Designing a minibinder against a TrkA family potassium uptake protein

A phenylalanine, set where a loop runs into a strand, is the landmark of this site on a TrkA family potassium uptake protein from Acidobacteriota. The site is built mostly of strands, and a 65-residue binder lies against it with its first and third helices.

Target sequence: MSRFAVIGLGRFGATLASRLYELGHEVLGVDSSEELVQAFRDRMSEVAVVDARDKAQLRALGLKDFDTVIISVGEHLEASTLAALYCKELGVRVIARAVNEDHGKILEALGVDEVIYPERDMALRLAERLSSKNLLDFVSLGPEFSIVEVAAPASFIGRSLAELDIRRRFGVHVIAVRDVLTENVTPAPPPDAKIRDSDVLVVLGGREELERFQRVK

Starting binder: SFQKMIEATFTWFVLVAKERNGKATQEDVDDVERALEGFTPAEQRRIGEYAHKAADYVRRKFLGQ

The two are predicted to dock like this:
């Protein structure tokens, strides 16, 4: 059980705050809109109407006593930046939503503990799924690394992971194999595992390497 | 280097996956320690976060955990 403060109760922030509350955490939800605060008052532990640009109003919240402050006022760059600066001055753990790369760079320079890009990351995930006939899922682990799920390419069927030499040929790692017919999953599959036409490959790698791998037929 | 970072992330993922199945050995731990040589403490924390996220993805998505 932890104590969270969520600053910004737009679609992302309200969903995050409500879910943390459902999971049994103590959650303070904060927004400058009285309407939003009232809409969500029963879906979190406590709510407050605060303008995040106003340091005195933020100070009144007692943010120092929280385990993590999540800043999700993405459309208000100045509010986001000022709230992040204040929270870092308090020494609390801060997770902040960035609206673009430059905003994210500013937040990183302020020492924010984690910068997130919910819309960008979801759009990238959707674009990858729409662009590949073999791609079954895409998950970003961070800016450099992703996981993809791909149906086994026809050229791989009947061959072992050792014979395919995927690591050397494509610069990616098969972290799991799932047989869709039996629903069996083999994490960290052994090199002598032979690929079947019912196999889904779970693959870890960098973006460019995974893009090349997805096109294998 | 980026390629070393991917290799270290994978090596650590293998350890995490084996630990969750009760099959981790000292060799698995030693492999991670070797793979992390030359990375700063901040880089090592990031590699560990990626490895755990990857292991969590596999467990939740396919193993129902």
């Amino acid at each position: 059980m932890s104590r969270f403060a969520v600053i910004g109760l737009g679609r992302f922030g309200a969903t995050l705050a409500s879910r943390l509350y459902e999971l049994g955490h103590e959650v303070l939800g904060v927004d400058s809109s009285e309407e939003l605060v009232q809409a969500f008052r029963d879906r979190m532990s406590e709510v407050a109407v605060v303008d995040a640009r106003d340091k005195a109003q933020l100070r009144a919240l007692g943010l120092k006593d929280f385990d993590t402050v999540i800043i999700s006022v993405g459309e208000h760059l100045e509010a986001s930046t000022l709230a992040a600066l204040y929270c870092k001055e308090l020494g609390v753990r801060v997770i902040a939503r960035a609206v673009n790369e430059d905003h994210g760079k500013i937040l990183e320079a302020l020492g924010v503990d984690e910068v997130i890009y919910p819309e960008r990351d979801m759009a990238l995930r959707l674009a990858e799924r729409l662009s590949s006939k073999n791609l079954l899922d895409f998950v970003s682990l961070g800016p450099e690394f992703s996981i993809v799920e791909v149906a086994a390419p026809a050229s791989f069927i009947g061959r072992s992971l050792a014979e395919l030499d995927i690591r050397r040929r494509f610069g990616v790692h098969v972290i799991a194999v799932r047989d869709v017919l039996t629903e069996n999953v083999t994490p960290a599959p052994p090199p002598d595992a032979k690929i079947r036409d019912s196999d889904v490959l779970v693959v870890l790698g960098g973006r460019e390497e995974l893009e090349r791998f997805q096109r294998v037929k | 280097s980026f390629q070393k970072m991917i290799e270290a992330t994978f090596t650590w993922f293998v350890l995490v996956a084996k630990e969750r199945n009760g099959k981790a050995t000292q060799e698995d731990v030693d492999d991670v320690e070797r793979a992390l040589e030359g990375f700063t403490p901040a880089e090592q924390r990031r590699i560990g976060e990626y490895a755990h996220k990857a292991a969590d993805y596999v467990r939740r998505k396919f193993l129902g955990q």

Nothing here is measured in a lab: structures and outcomes alike are computed predictions. Each round tests a variant against the best design so far. All substitutions are in the binder, and every residue numbered above 100 belongs to the target.

Problem 1. Tyr50, in the binder's third helix, rests on target residues Leu141, Gly142 and Phe145 and hydrogen-bonds to Glu144. What does Y50V do?

Solution. The prediction is essentially unchanged, so Tyr50 stays. Valine still touches Leu141 and Phe145, suggesting that the ring and its hydrogen bond are dispensable.

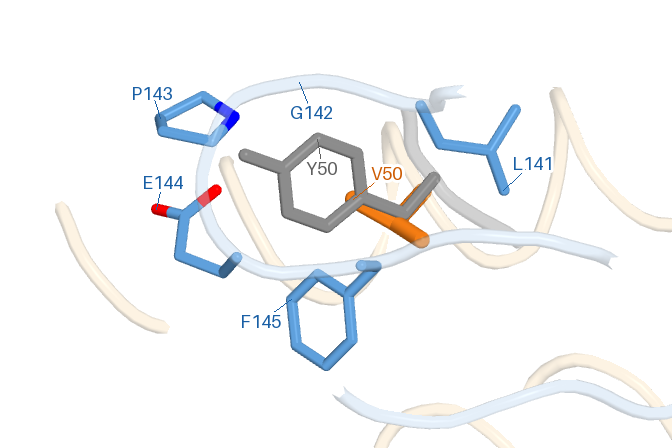
Y50V beside Leu141, Glu144 and Phe145, with the old side chain gray, the new one orange and target residues blue. In every panel, a dashed line is a polar contact in that particular model; the description keeps to bonds found in a majority of the models.

Problem 2. Phe2, at the start of the first helix, lies against Glu144, Phe145 and Gly206. How does F2R fare?

Solution. It is expected to help and is carried forward. Arginine trades those contacts for a salt bridge with Glu209, though the benefit may simply come from placing a polar side chain at this helix end.

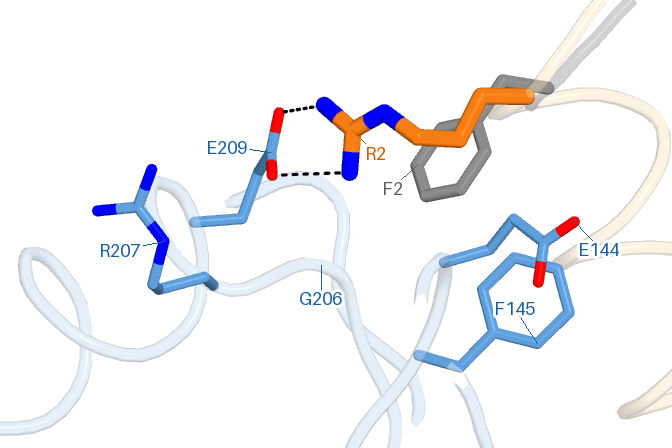
F2R near target Glu144, Phe145 and Glu209.

Problem 3. Arg59, in the third helix, has no lasting contact with the target. What follows from R59F?

Solution. The calculation favors it, and it is kept. Phe59 reaches Pro187, and aromatic faces pack well on proline rings, which plausibly explains the gain.

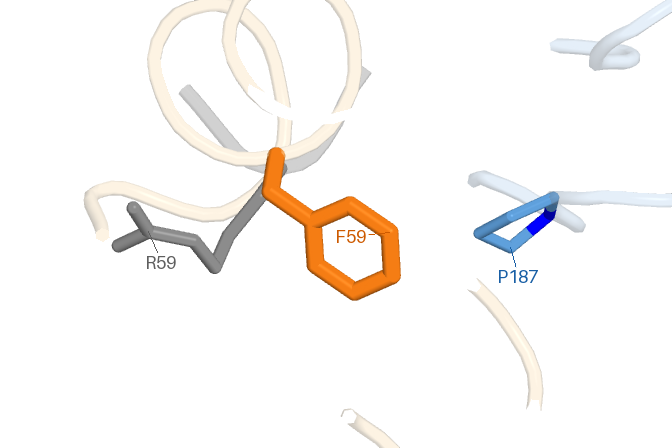
R59F beside target Pro187.

Problem 4. Glu7, in the first helix, forms a salt bridge with Arg167. Does E7H matter?

Solution. Little change is predicted, and Glu7 remains. Histidine touches Arg167 and hydrogen-bonds to it, so a charge pair seems unnecessary here.

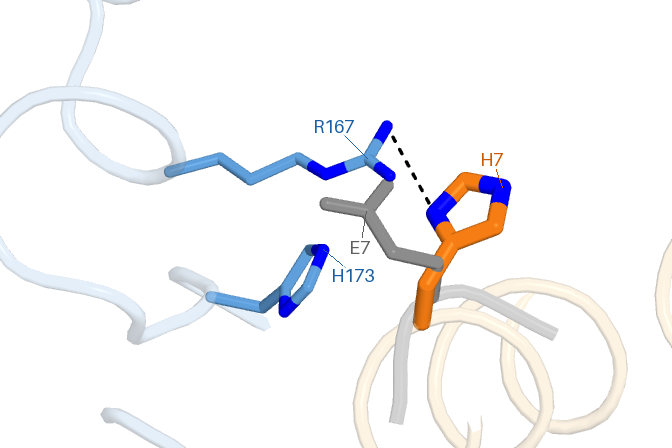
E7H with target Arg167 and His173.

Problem 5. Asn21, late in the first helix, makes no consistent target contact. What about N21Q?

Solution. The substitution is predicted to strengthen binding and is adopted. Gln21 meets Pro187, probably because its extra methylene lengthens its reach.

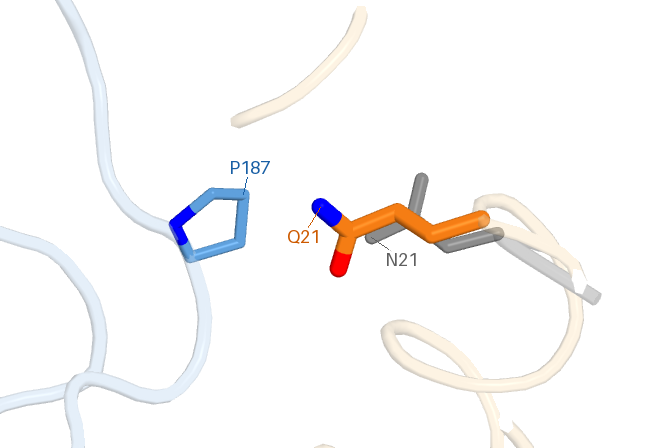
N21Q beside target Pro187.

Problem 6. Phe59 sits on Pro187. How does F59L compare?

Solution. It is expected to hurt, so Phe59 stays. Leucine makes no persistent contact, and Gln21 also leaves Pro187. Hydrophobicity alone appears insufficient without the ring's reach and flat face.

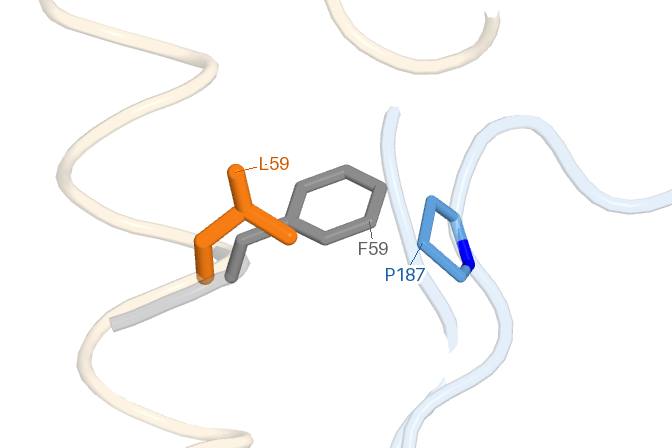
F59L near target Pro187.

Problem 7. Arg2 pairs with Glu209. What happens when R2E reverses its charge?

Solution. The calculation is indifferent, and Arg2 is retained. Glutamate only grazes Glu144, Phe145 and Gly206. Since either charge serves, polarity explains round 2 better than the salt bridge does.

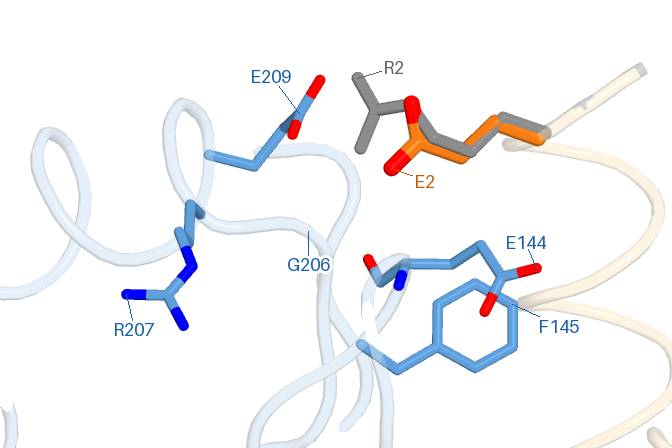
R2E near target Glu144, Phe145 and Glu209.

Problem 8. Phe13, midway along the first helix, contacts Ile175 and Ala188. What does F13W bring?

Solution. Weaker binding is predicted, and the variant is dropped. Tryptophan touches Ile175 and Pro187 and hydrogen-bonds to the Ile175 backbone, but binder Val58 loses Ala176 and Pro187. The larger ring probably crowds its neighbor.

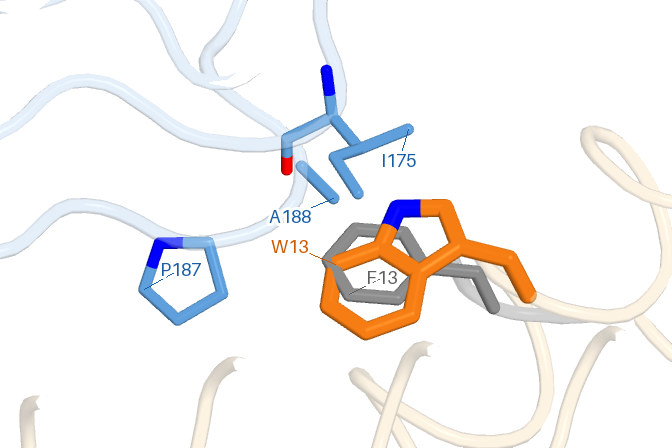
F13W among target Ile175, Pro187 and Ala188.

Problem 9. In the first helix, Phe10 covers His173 and Ile175, while Phe13 covers Ile175 and Ala188. How does F10Y/F13I fare?

Solution. The pair is disfavored by the calculation and set aside. Tyr10 keeps both partners, whereas Ile13 retains only Ile175. Losing the ring at 13 is a likely cause, but this round cannot separate the substitutions.

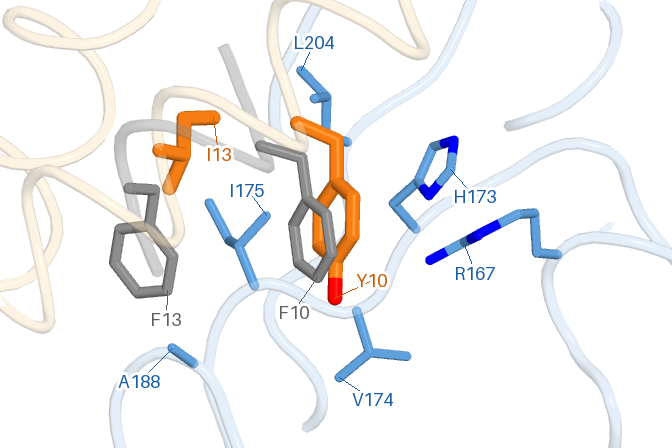
F10Y/F13I with target His173, Ile175 and Ala188.

Problem 10. Val58, in the third helix, nestles against Ile175, Ala176 and Pro187. What is the effect of V58F?

Solution. It is predicted to weaken binding greatly, so Val58 stays. Phenylalanine exchanges Ile175 for Val185, and binder residues Phe13, Gln21 and Tyr57 each lose an interaction. The space seems too tight for a ring, which may push the surrounding interface out of place.

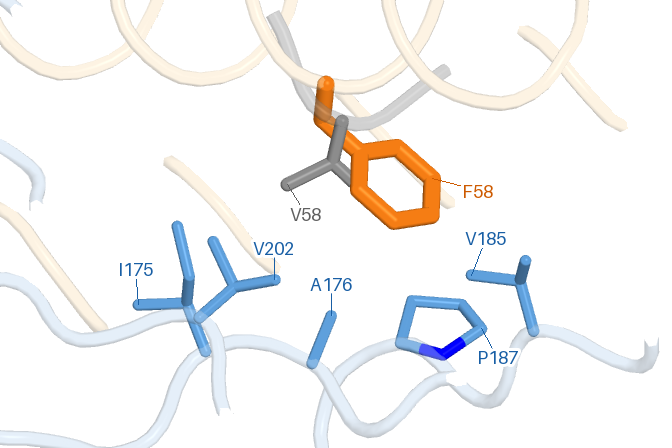
V58F among target Ile175, Ala176, Val185 and Pro187.

Problem 11. Ile6, in the first helix, touches Phe145, Leu204 and Gly205, and Phe13 touches Ile175 and Ala188. What does I6L/F13Y do?

Solution. The pair is expected to help, and both substitutions are carried forward. Each keeps its partners, while Leu6 adds His173 and Tyr13 hydrogen-bonds to the Ile175 backbone. The wider packing, the hydrogen bond or both could be responsible.

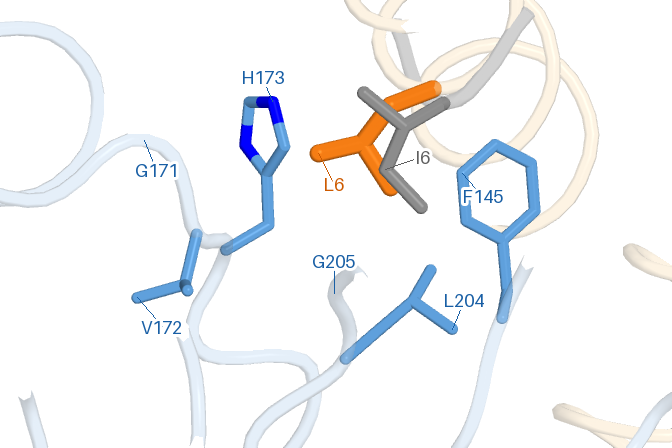
I6L among target Phe145, His173, Leu204 and Gly205.

Problem 12. Tyr13 now lies on Ile175 and Ala188 and bonds to the Ile175 backbone. How does Y13S compare?

Solution. The calculation disfavors it, and Tyr13 remains. Serine scarcely reaches Ile175, suggesting that a hydroxyl needs the ring to span the gap.

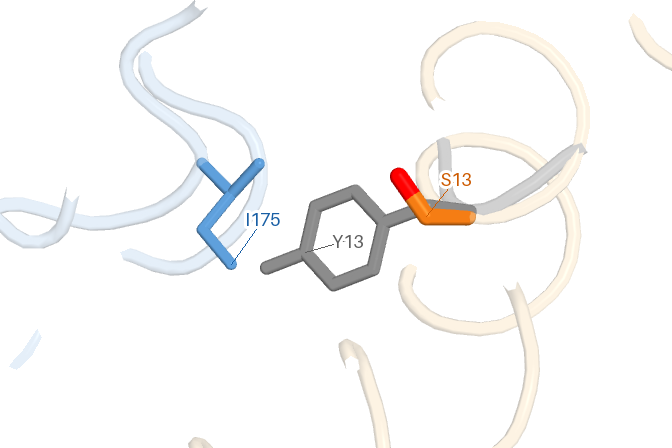
Y13S near target Ile175, with the old binder laid onto the new pose.

Problem 13. Tyr13 has the same contacts with Ile175 and Ala188. What about Y13A?

Solution. It is expected to hurt badly and is discarded. Alanine has no stable contact, and as with serine, binder Lys53 and Leu63 lose their packing on Leu141 and Pro187, respectively. Removing the ring probably leaves a gap, though the contacts do not clearly explain why alanine costs so much more than serine.

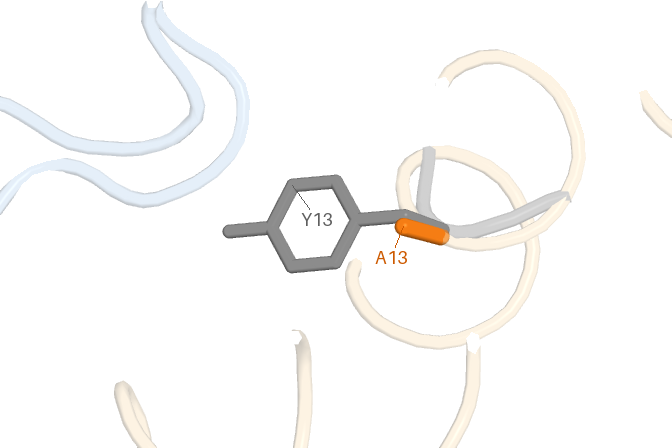
Y13A with the old binder laid onto the new pose and no target residue close enough to draw.

Problem 14. Ala17, in the first helix, just brushes Pro187 and Ala188. What does A17V change?

Solution. The prediction stays about level, and Ala17 is kept. Valine sits against both residues, but binder Val14 loses Ala188 and Gln21 loses Pro187, so gains and losses may cancel.

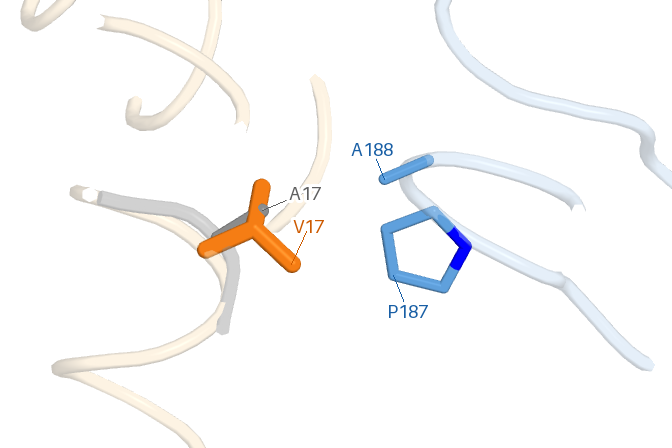
A17V beside target Pro187 and Ala188.

Problem 15. Glu7 lies against His173 and Arg167, forming a salt bridge with the latter. How does E7K fare?

Solution. No real difference is predicted, so Glu7 stays. Lysine makes only glancing contact with either residue, again suggesting that this salt bridge is optional.

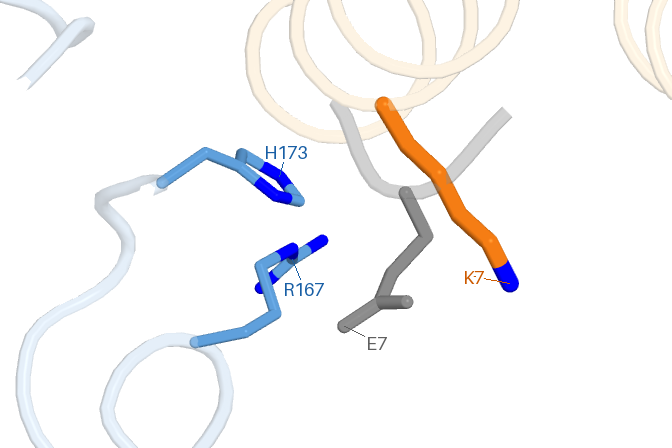
E7K with target Arg167 and His173.

Problem 16. Phe10 rests on His173 and Ile175. What does F10Y do alone?

Solution. It is neutral in the calculation, and Phe10 remains. Tyrosine keeps the same partners. This points to F13I as the liability in round 9, although the surrounding design has since changed.

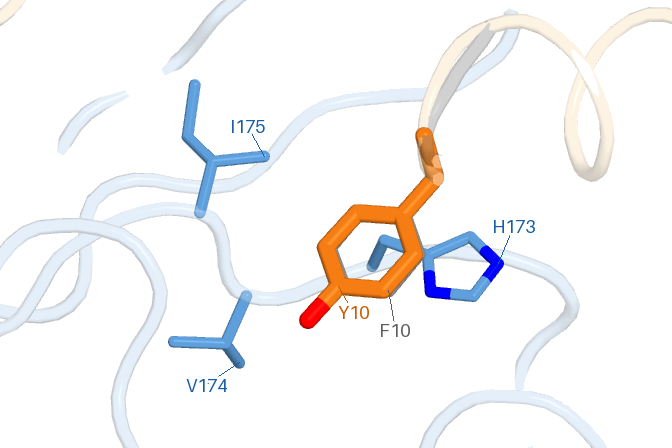
F10Y beside target His173, Val174 and Ile175.

Problem 17. Phe10 contacts His173 and Ile175, and Val14, a helical turn away, contacts Ala188. What follows from F10L/V14I?

Solution. The pair is predicted to weaken binding and is not kept. Leu10 loses Ile175, Ile14 hardly meets Ala188, and binder Glu7 and Gln21 part from Arg167 and Pro187, respectively. The first helix may sit less well, but neither substitution can be singled out.

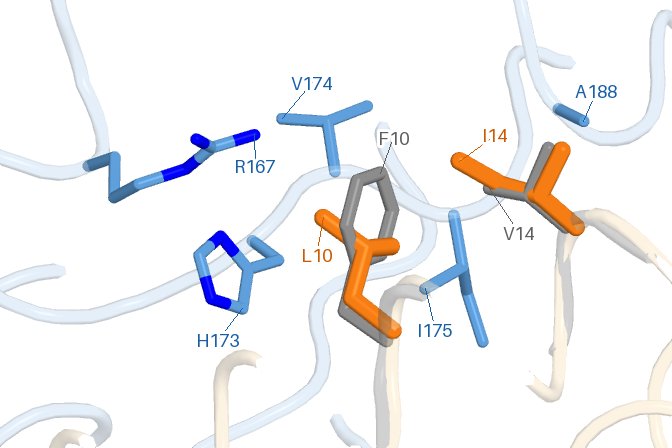
F10L/V14I with target His173, Ile175 and Ala188.

Problem 18. Phe10 lies on His173 and Ile175, while Ala54 in the third helix skims Leu141, Ile147 and Ile175. How does F10N/A54S compare?

Solution. The calculation has no clear preference, and the best design so far stands. Asn10 touches His173 and hydrogen-bonds to it, while Ser54 remains in light contact. The new bond may offset the lost ring, though a contribution from Ser54 cannot be excluded.

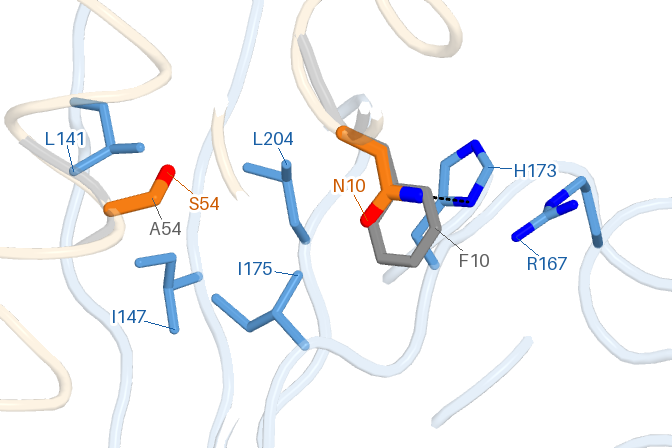
F10N/A54S near target Leu141, Ile147, His173 and Ile175, with the old binder laid onto the new pose.

The best design overall carries F2R/I6L/F13Y/N21Q/R59F. The calculation favors it by a wide margin over the start, and its interface is predicted with confidence.

Final binder: SRQKMLEATFTWYVLVAKERQGKATQEDVDDVERALEGFTPAEQRRIGEYAHKAADYVFRKFLGQ

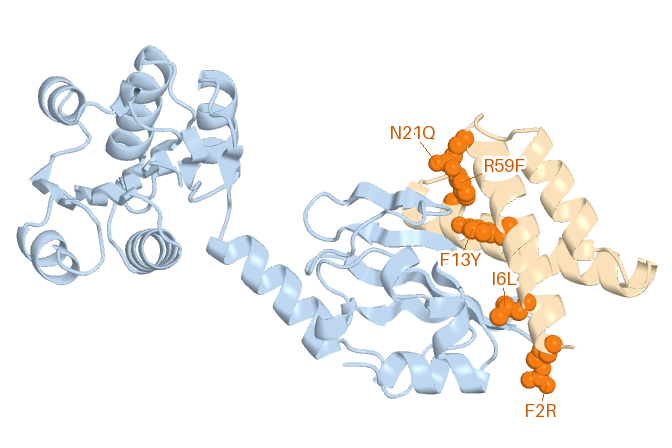
The whole final complex, with the target pale blue, the binder pale orange and side chains that differ from the start as orange spheres.

The predictions favor a binder that fits closely around target Ile175, Ala176, Pro187 and Ala188. That means a single aromatic ring at binder position 13, a compact hydrophobic residue such as valine at 58, and phenylalanine at 59 and glutamine at 21 to reach Pro187. Tyr13, bonded to the target backbone, is favored together with Leu6, which lies against Phe145 and His173. Binder Tyr57, Lys61 and Phe62 also line the interface near target Glu149, but no round tests them.

Position 2 appears to prefer a polar side chain of either charge. Positions 7, 17 and 50 tolerate the alternatives tried, and position 10 accepts tyrosine, or asparagine alongside Ser54. Above all, the predictions argue against alanine at 13 and a bulky ring at 58. They also disfavor serine, tryptophan and probably isoleucine at 13, leucine at 59, and the combination F10L/V14I.